Replacements in a minibinder against a bacterial ester cyclase

The target is a bacterial ester cyclase.

Target sequence: MNTESNKRLVKQYYEEVVSKCQLDRVESFVAEDYVEVHDNKRYPIGRAGAKEHILGVRSTYPDMRLIVHRQIAEGEWVVTQLTMRGTHSGEWQGILPTGRTVEISAVNVDRVVDGQIVEHGGAANMLGPFLEIGAVKIVDKRD

Starting binder: MEKVESSSNEKLSVEAYKDGDLLQIIVYHKGSFMILSDTLKDYDPRKVKADITDEGQLEITLEKN

Modelled complex:
Amino acid sequence: MNTESNKRLVKQYYEEVVSKCQLDRVESFVAEDYVEVHDNKRYPIGRAGAKEHILGVRSTYPDMRLIVHRQIAEGEWVVTQLTMRGTHSGEWQGILPTGRTVEISAVNVDRVVDGQIVEHGGAANMLGPFLEIGAVKIVDKRD
Amino acid sequence: MEKVESSSNEKLSVEAYKDGDLLQIIVYHKGSFMILSDTLKDYDPRKVKADITDEGQLEITLEKN
Repeated sequence: MNTESNKRLVKQYYEEVVSKCQLDRVESFVAEDYVEVHDNKRYPIGRAGAKEHILGVRSTYPDMRLIVHRQIAEGEWVVTQLTMRGTHSGEWQGILPTGRTVEISAVNVDRVVDGQIVEHGGAANMLGPFLEIGAVKIVDKRD
Repeated sequence: MEKVESSSNEKLSVEAYKDGDLLQIIVYHKGSFMILSDTLKDYDPRKVKADITDEGQLEITLEKN
């Protein structure tokens, strides 16, 4: 596979499979031994885990969409600059829905082998957006 | 880095790490976590608290050094 086809695969995964909750297509994009990487820790969650994460985000943001802005690729790796846009209309972990539109920017890093995503990681800028919509507040005690 | 654990109830806990001007706050809730990072100098990581308010907001309380 070349870097251009790898970029197209990852973009299609985000914008179609994830954004439109097409769980029946996950196996065409995600490897059986799929791993997520968070904070230098590896979580071998497989295809089932990928599906659960799509459902989890959608439970909080039922109308969520991922918008791909830019991609850079080298070898097996694809870096994707994207925005998640959605309406905060679901409760998450005790945080009640605000009804506000949220935009979360992220940089994701995916490894593609033989036309399938085998590893996924990255980072999202969550604090600013959550403060803006009122899902999070900071209280500064005077002292 | 200094780790501090603070919780107002058993379903929430918080860790705070300070590295120079960066204060990283990790909130754990029922097997999930959220990382909040910002340049929050002059705050004591040992006094960082997190709670879910009656209005359903995640409230992060900070106190200065």

None of these binders was made or tested, so all structures and binding effects are predictions.

The mutant with M34K and I60R had lower predicted affinity than the starting design, and gave no reliable complex. Binder Met34 had rested against target Trp92 and Phe130, while Ile60 paired its backbone with target Lys137 and Val139. A charge probably suited that aromatic patch poorly, though either replacement could have been responsible.

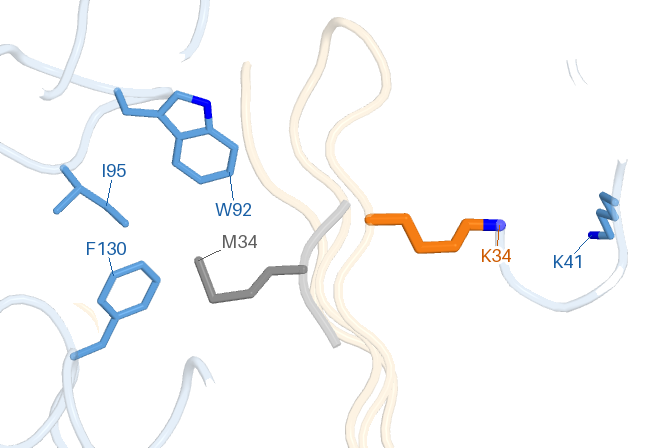
M34K on the earlier pose near target Trp92, Ile95 and Phe130, with the old side chain gray, the new one orange and target residues blue. Each close-up shows one of several predicted models, with close polar atoms joined by dashes; a bond that most other predictions lack is treated as absent in the text.

S8T with L40F likely favored complex formation, and this mutant became the running best. Binder loop position 8 made no lasting contact either way. Leu40 had made none, but Phe40 reached target Ile138. The larger ring plausibly added hydrophobic contact, although it was not tried alone.

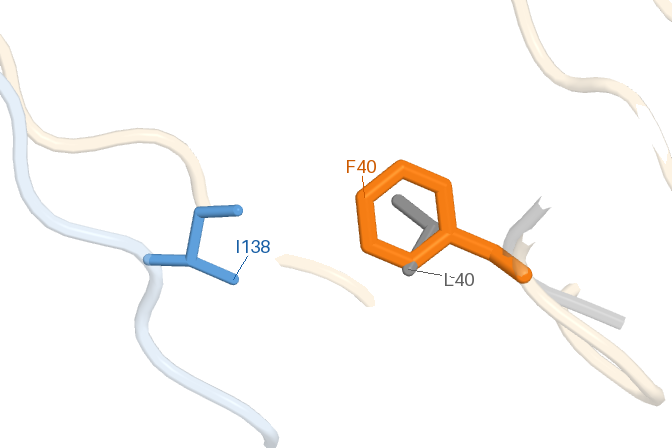
L40F beside target Ile138.

Introducing E5D and A50V was predicted to improve binding, so both were carried forward. Neither position, in a loop and strand 4 respectively, held onto the target before or after. Elsewhere, binder Leu12, Leu36 and Lys41 gained contacts with target Gln93, Phe130 and Arg142, respectively, while binder Tyr43 let go of target Asp140. Any benefit was presumably indirect.

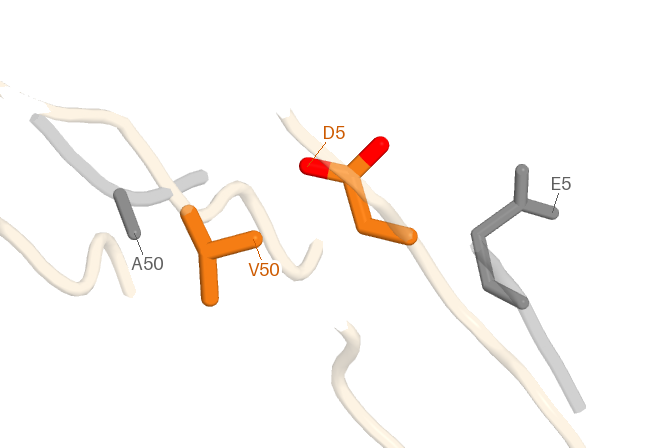
E5D and A50V, with the old binder laid onto the new pose and no target residue close enough to draw.

M34R with Y43F came out as probably much looser than the running best, with no dependable pose. Binder Met34 had touched target Trp92, Met126 and Phe130, and binder Tyr43 had lain against target Arg142. Charge in that hydrophobic patch was again a suspect, but the lost tyrosine hydroxyl could not be excluded.

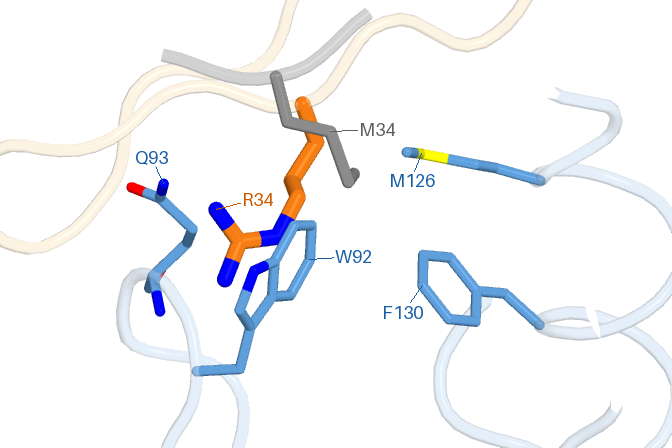
M34R on the earlier pose near target Trp92, Gln93, Met126 and Phe130.

For I35V with D38G, predicted affinity was lower than the running best. In binder strand 3, Ile35 had leaned on target His38, whereas the shorter valine only grazed target Met126. Binder position 38 just brushed target Leu127 either way. Lost packing or a more flexible strand could explain the drop.

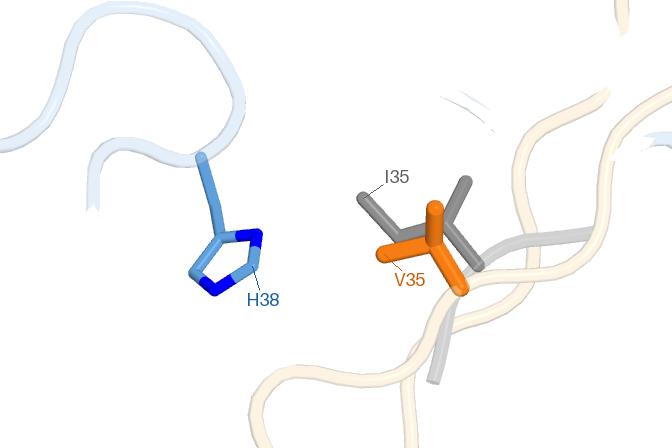
I35V beside target His38.

F33H likely disfavored complex formation. Phe33, in binder strand 3, had sat against target His38 and Tyr43. The histidine only skimmed target Gln93, and the pose shifted, taking binder Met34 off target Trp92 and Met126. The larger, less polar ring apparently helped hold the binder in place.

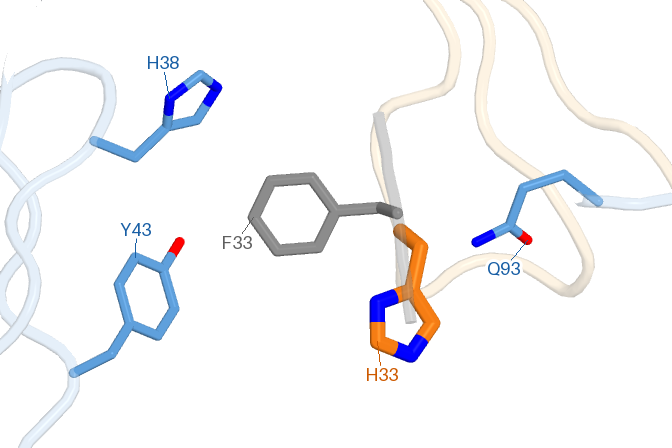
F33H with target His38, Tyr43 and Gln93.

With L36T and K64Q introduced, binding was expected to weaken sharply, and no convincing complex emerged. Binder Leu36 had covered Met126, Leu127 and Phe130 on a target helix, which a small polar threonine would probably do poorly. Binder Lys64 had met target Arg142 and hydrogen-bonded to the Asp143 backbone, so its replacement may also have mattered.

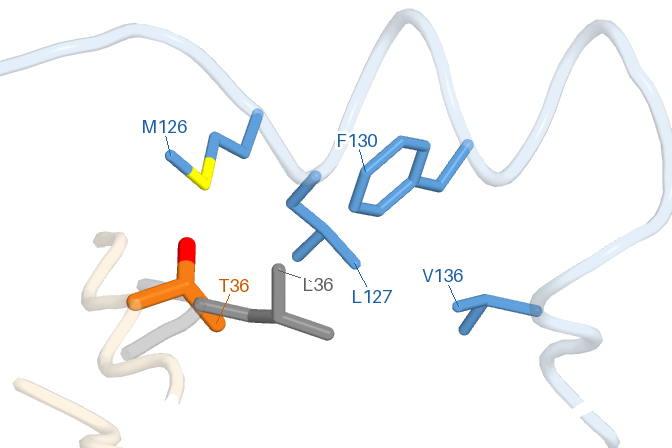
L36T on the earlier pose near target Met126, Leu127, Phe130 and Val136.

L12W with E63D was probably far looser than the running best, and its placement was uncertain. Binder loop residue Leu12 had nestled against target Gln93 and Gly94, and Glu63 in strand 5 against target Lys141. Tryptophan may have been too bulky, or aspartate too short.

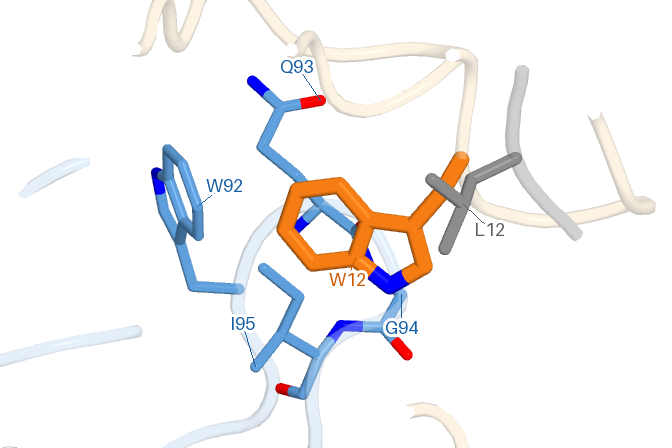
L12W on the earlier pose near target Trp92, Gln93, Gly94 and Ile95.

The M34F and E55A mutant fell below the running best in predicted affinity. Binder Phe34 kept methionine's contacts with target Trp92 and Met126 but lost Phe130, while position 55 remained at the fringe of target Leu96. Unlike the charged replacements at 34, this one still gave a pose, hinting that the patch preferred a hydrophobic side chain, ideally a flexible one.

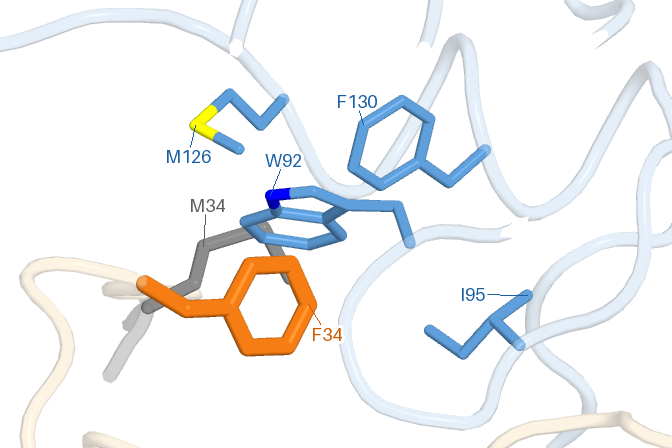
M34F among target Trp92, Ile95, Met126 and Phe130.

S6V likely favored complex formation by a wide margin, and it joined the running best. This binder loop position had no persistent target contact as serine or valine. However, binder Val27 and His29 now met target Trp92, and the Tyr28 backbone hydrogen-bonded to target Gln93, while binder Met34 left target Met126. Valine may have helped seat strand 2, but the contacts did not show how.

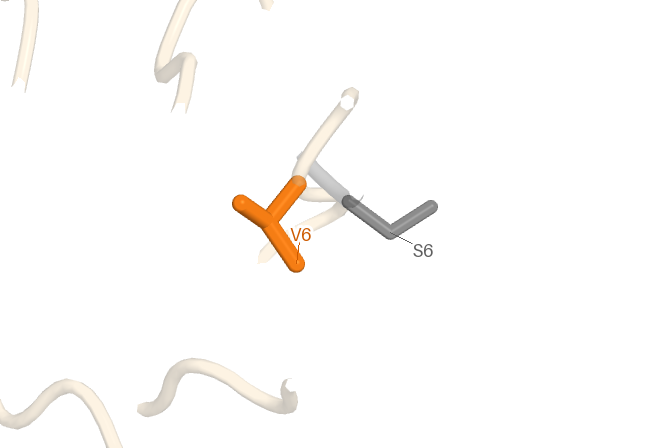
S6V, with no target residue close enough to draw.

Adding E55Y and G56N was predicted to weaken binding greatly, and left no trustworthy pose. Binder Glu55 had been marginal to target Leu96, but Gly56, in strand 5, had made a backbone hydrogen bond with it. That close approach may have needed glycine's small size or unusual backbone freedom.

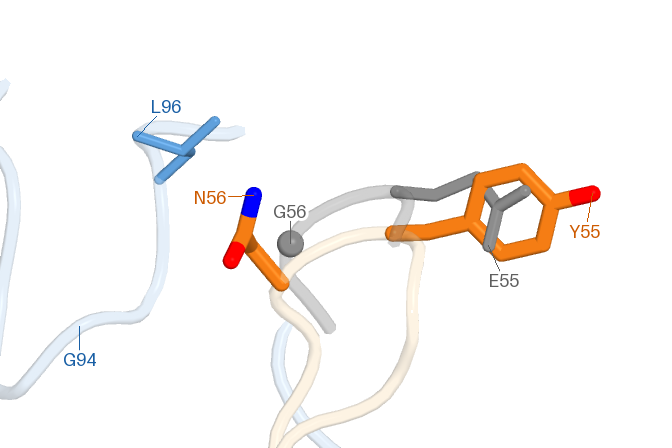
G56N and E55Y near target Gly94 and Leu96.

L36Y with E59A looked much looser than the running best in the prediction, which could not place it reliably. Binder Leu36 had contacted target Met126, Leu127, Phe130 and Val136. Binder Glu59 had lain along target Lys137 and Val139, forming a salt bridge with the lysine that alanine could not make. Leucine may have fitted better than either tyrosine or threonine, but neither was tried alone.

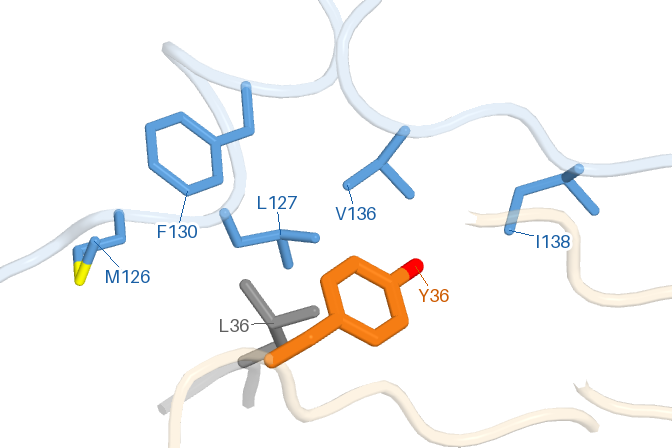
L36Y among target Met126, Leu127, Phe130, Val136 and Ile138.

H29F had far lower computed affinity than the running best. His29, in binder strand 2, had touched target Trp92 and Gln93 and hydrogen-bonded to the glutamine. Phenylalanine touched both and added target Ile95, but lost that bond, and the neighboring Val27 and Tyr28 contacts went too. Polar recognition seemed worth more here than extra hydrophobic surface.

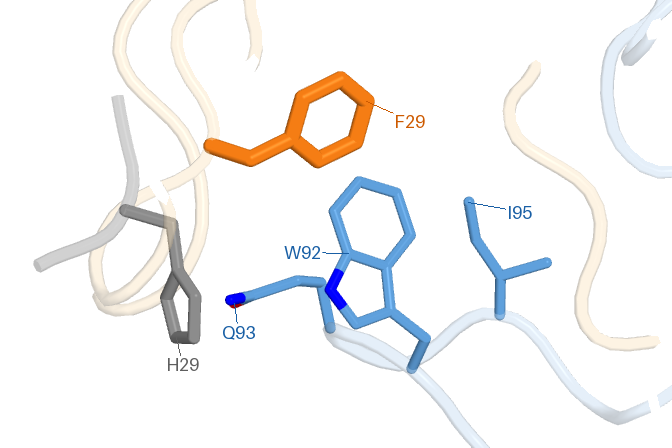
H29F near target Trp92, Gln93 and Ile95, with the old binder laid onto the new pose.

S32V with G56F likely disfavored complex formation strongly, with no credible pose. Ser32, in binder strand 3, had only grazed target Trp92. As with asparagine, a side chain at binder position 56 may have disrupted the backbone bond to target Leu96, though both mutants carried a second replacement.

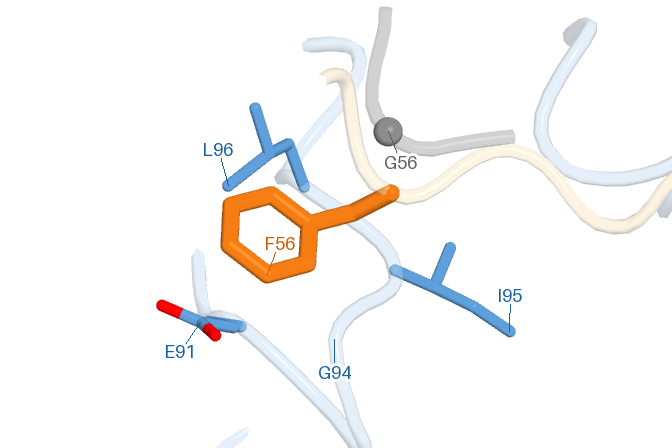
G56F on the earlier pose near target Glu91, Gly94, Ile95 and Leu96.

With I26V and F40H, binding was expected to weaken markedly. Binder position 26, in strand 2, lost a faint contact with target Asp39. Binder Phe40 had pressed against target Ile138 and Arg142, whereas histidine hardly reached Ile138. Together with the earlier leucine, this suggested that position 40 needed a large nonpolar ring.

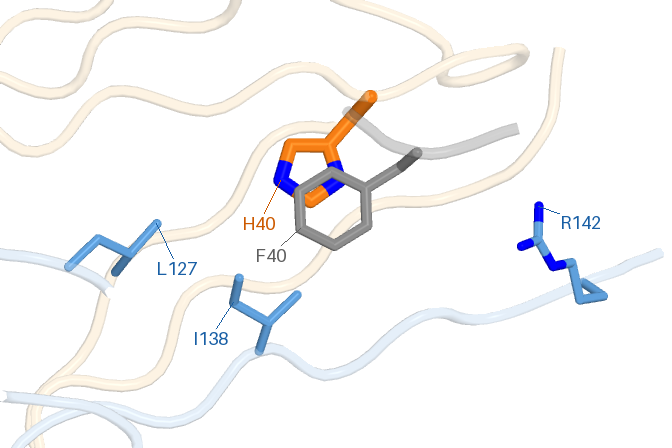
F40H near target Leu127, Ile138 and Arg142.

L12G with L62F was probably much looser than the running best. Glycine gave up binder Leu12's contact with target Gln93. Binder Phe62 kept the backbone bonds to target Val139 and Lys141 but traded Arg142 for Ile138, and binder Phe40 and Tyr43 also lost Arg142. Either replacement could have hurt, although the glycine and tryptophan results both fitted a preference for medium size at 12.

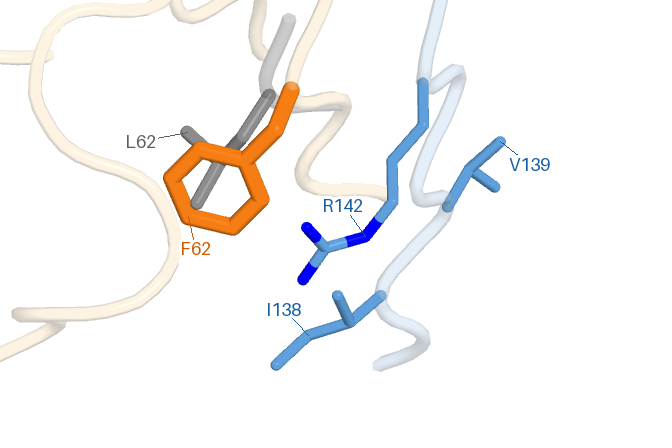
L62F near target Ile138, Val139 and Arg142.

L58K gave far lower predicted affinity than the running best, and no settled complex. Leu58, in binder strand 5, had tucked against target Ile95 and Val136 while its backbone paired with Ala135 and Lys137. Lysine probably put a charge into a hydrophobic site beside that pairing.

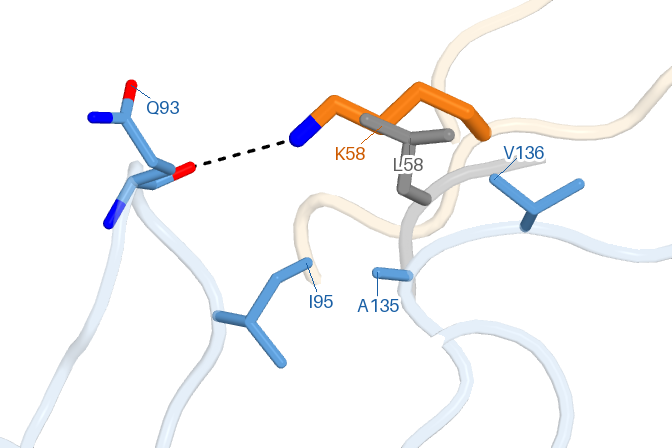
L58K near target Gln93, Ile95, Ala135 and Val136.

The best design overall carried E5D, S6V, S8T, L40F and A50V. It was predicted to bind far better than the start, with a confidently modelled interface.

Final binder: MEKVDVSTNEKLSVEAYKDGDLLQIIVYHKGSFMILSDTFKDYDPRKVKVDITDEGQLEITLEKN

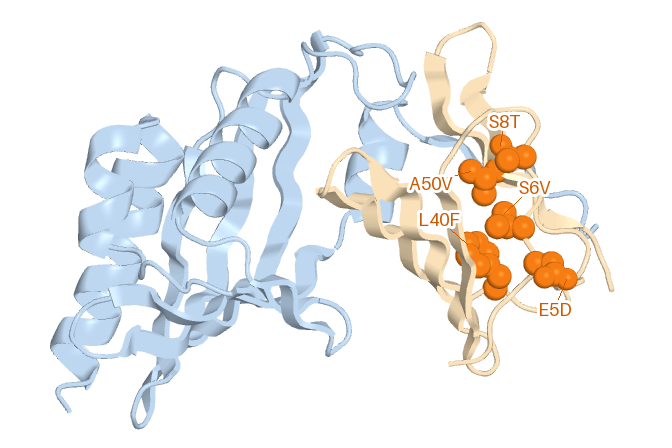
The final complex, with the target pale blue, the binder pale orange and side chains that differ from the start as orange spheres.

Overall, the predictions favored a binder that paired the backbones of Leu58, Ile60 and Leu62 with the target stretch from Ala135 to Lys141, with Gly56 bonded to target Leu96 and Glu59 facing target Lys137. Around that pairing they favored nonpolar binder side chains: Leu58 against target Ile95 and Val136, Met34 and Leu36 against the Trp92 loop and the Met126 to Phe130 helix, Phe33 and Ile35 against target His38, and Phe40 against target Ile138 and Arg142. Target Gln93 was best served by a hydrogen-bonding His29 and a medium-sized Leu12. Binder Val6 helped without lasting target contact.

The predictions argued against a charge at binder position 58, histidine at 33 and phenylalanine at 29. Less certainly, because the replacements came in pairs, they also argued against charge at 34, a smaller or bulkier polar residue at 36, histidine at 40 and any side chain at 56.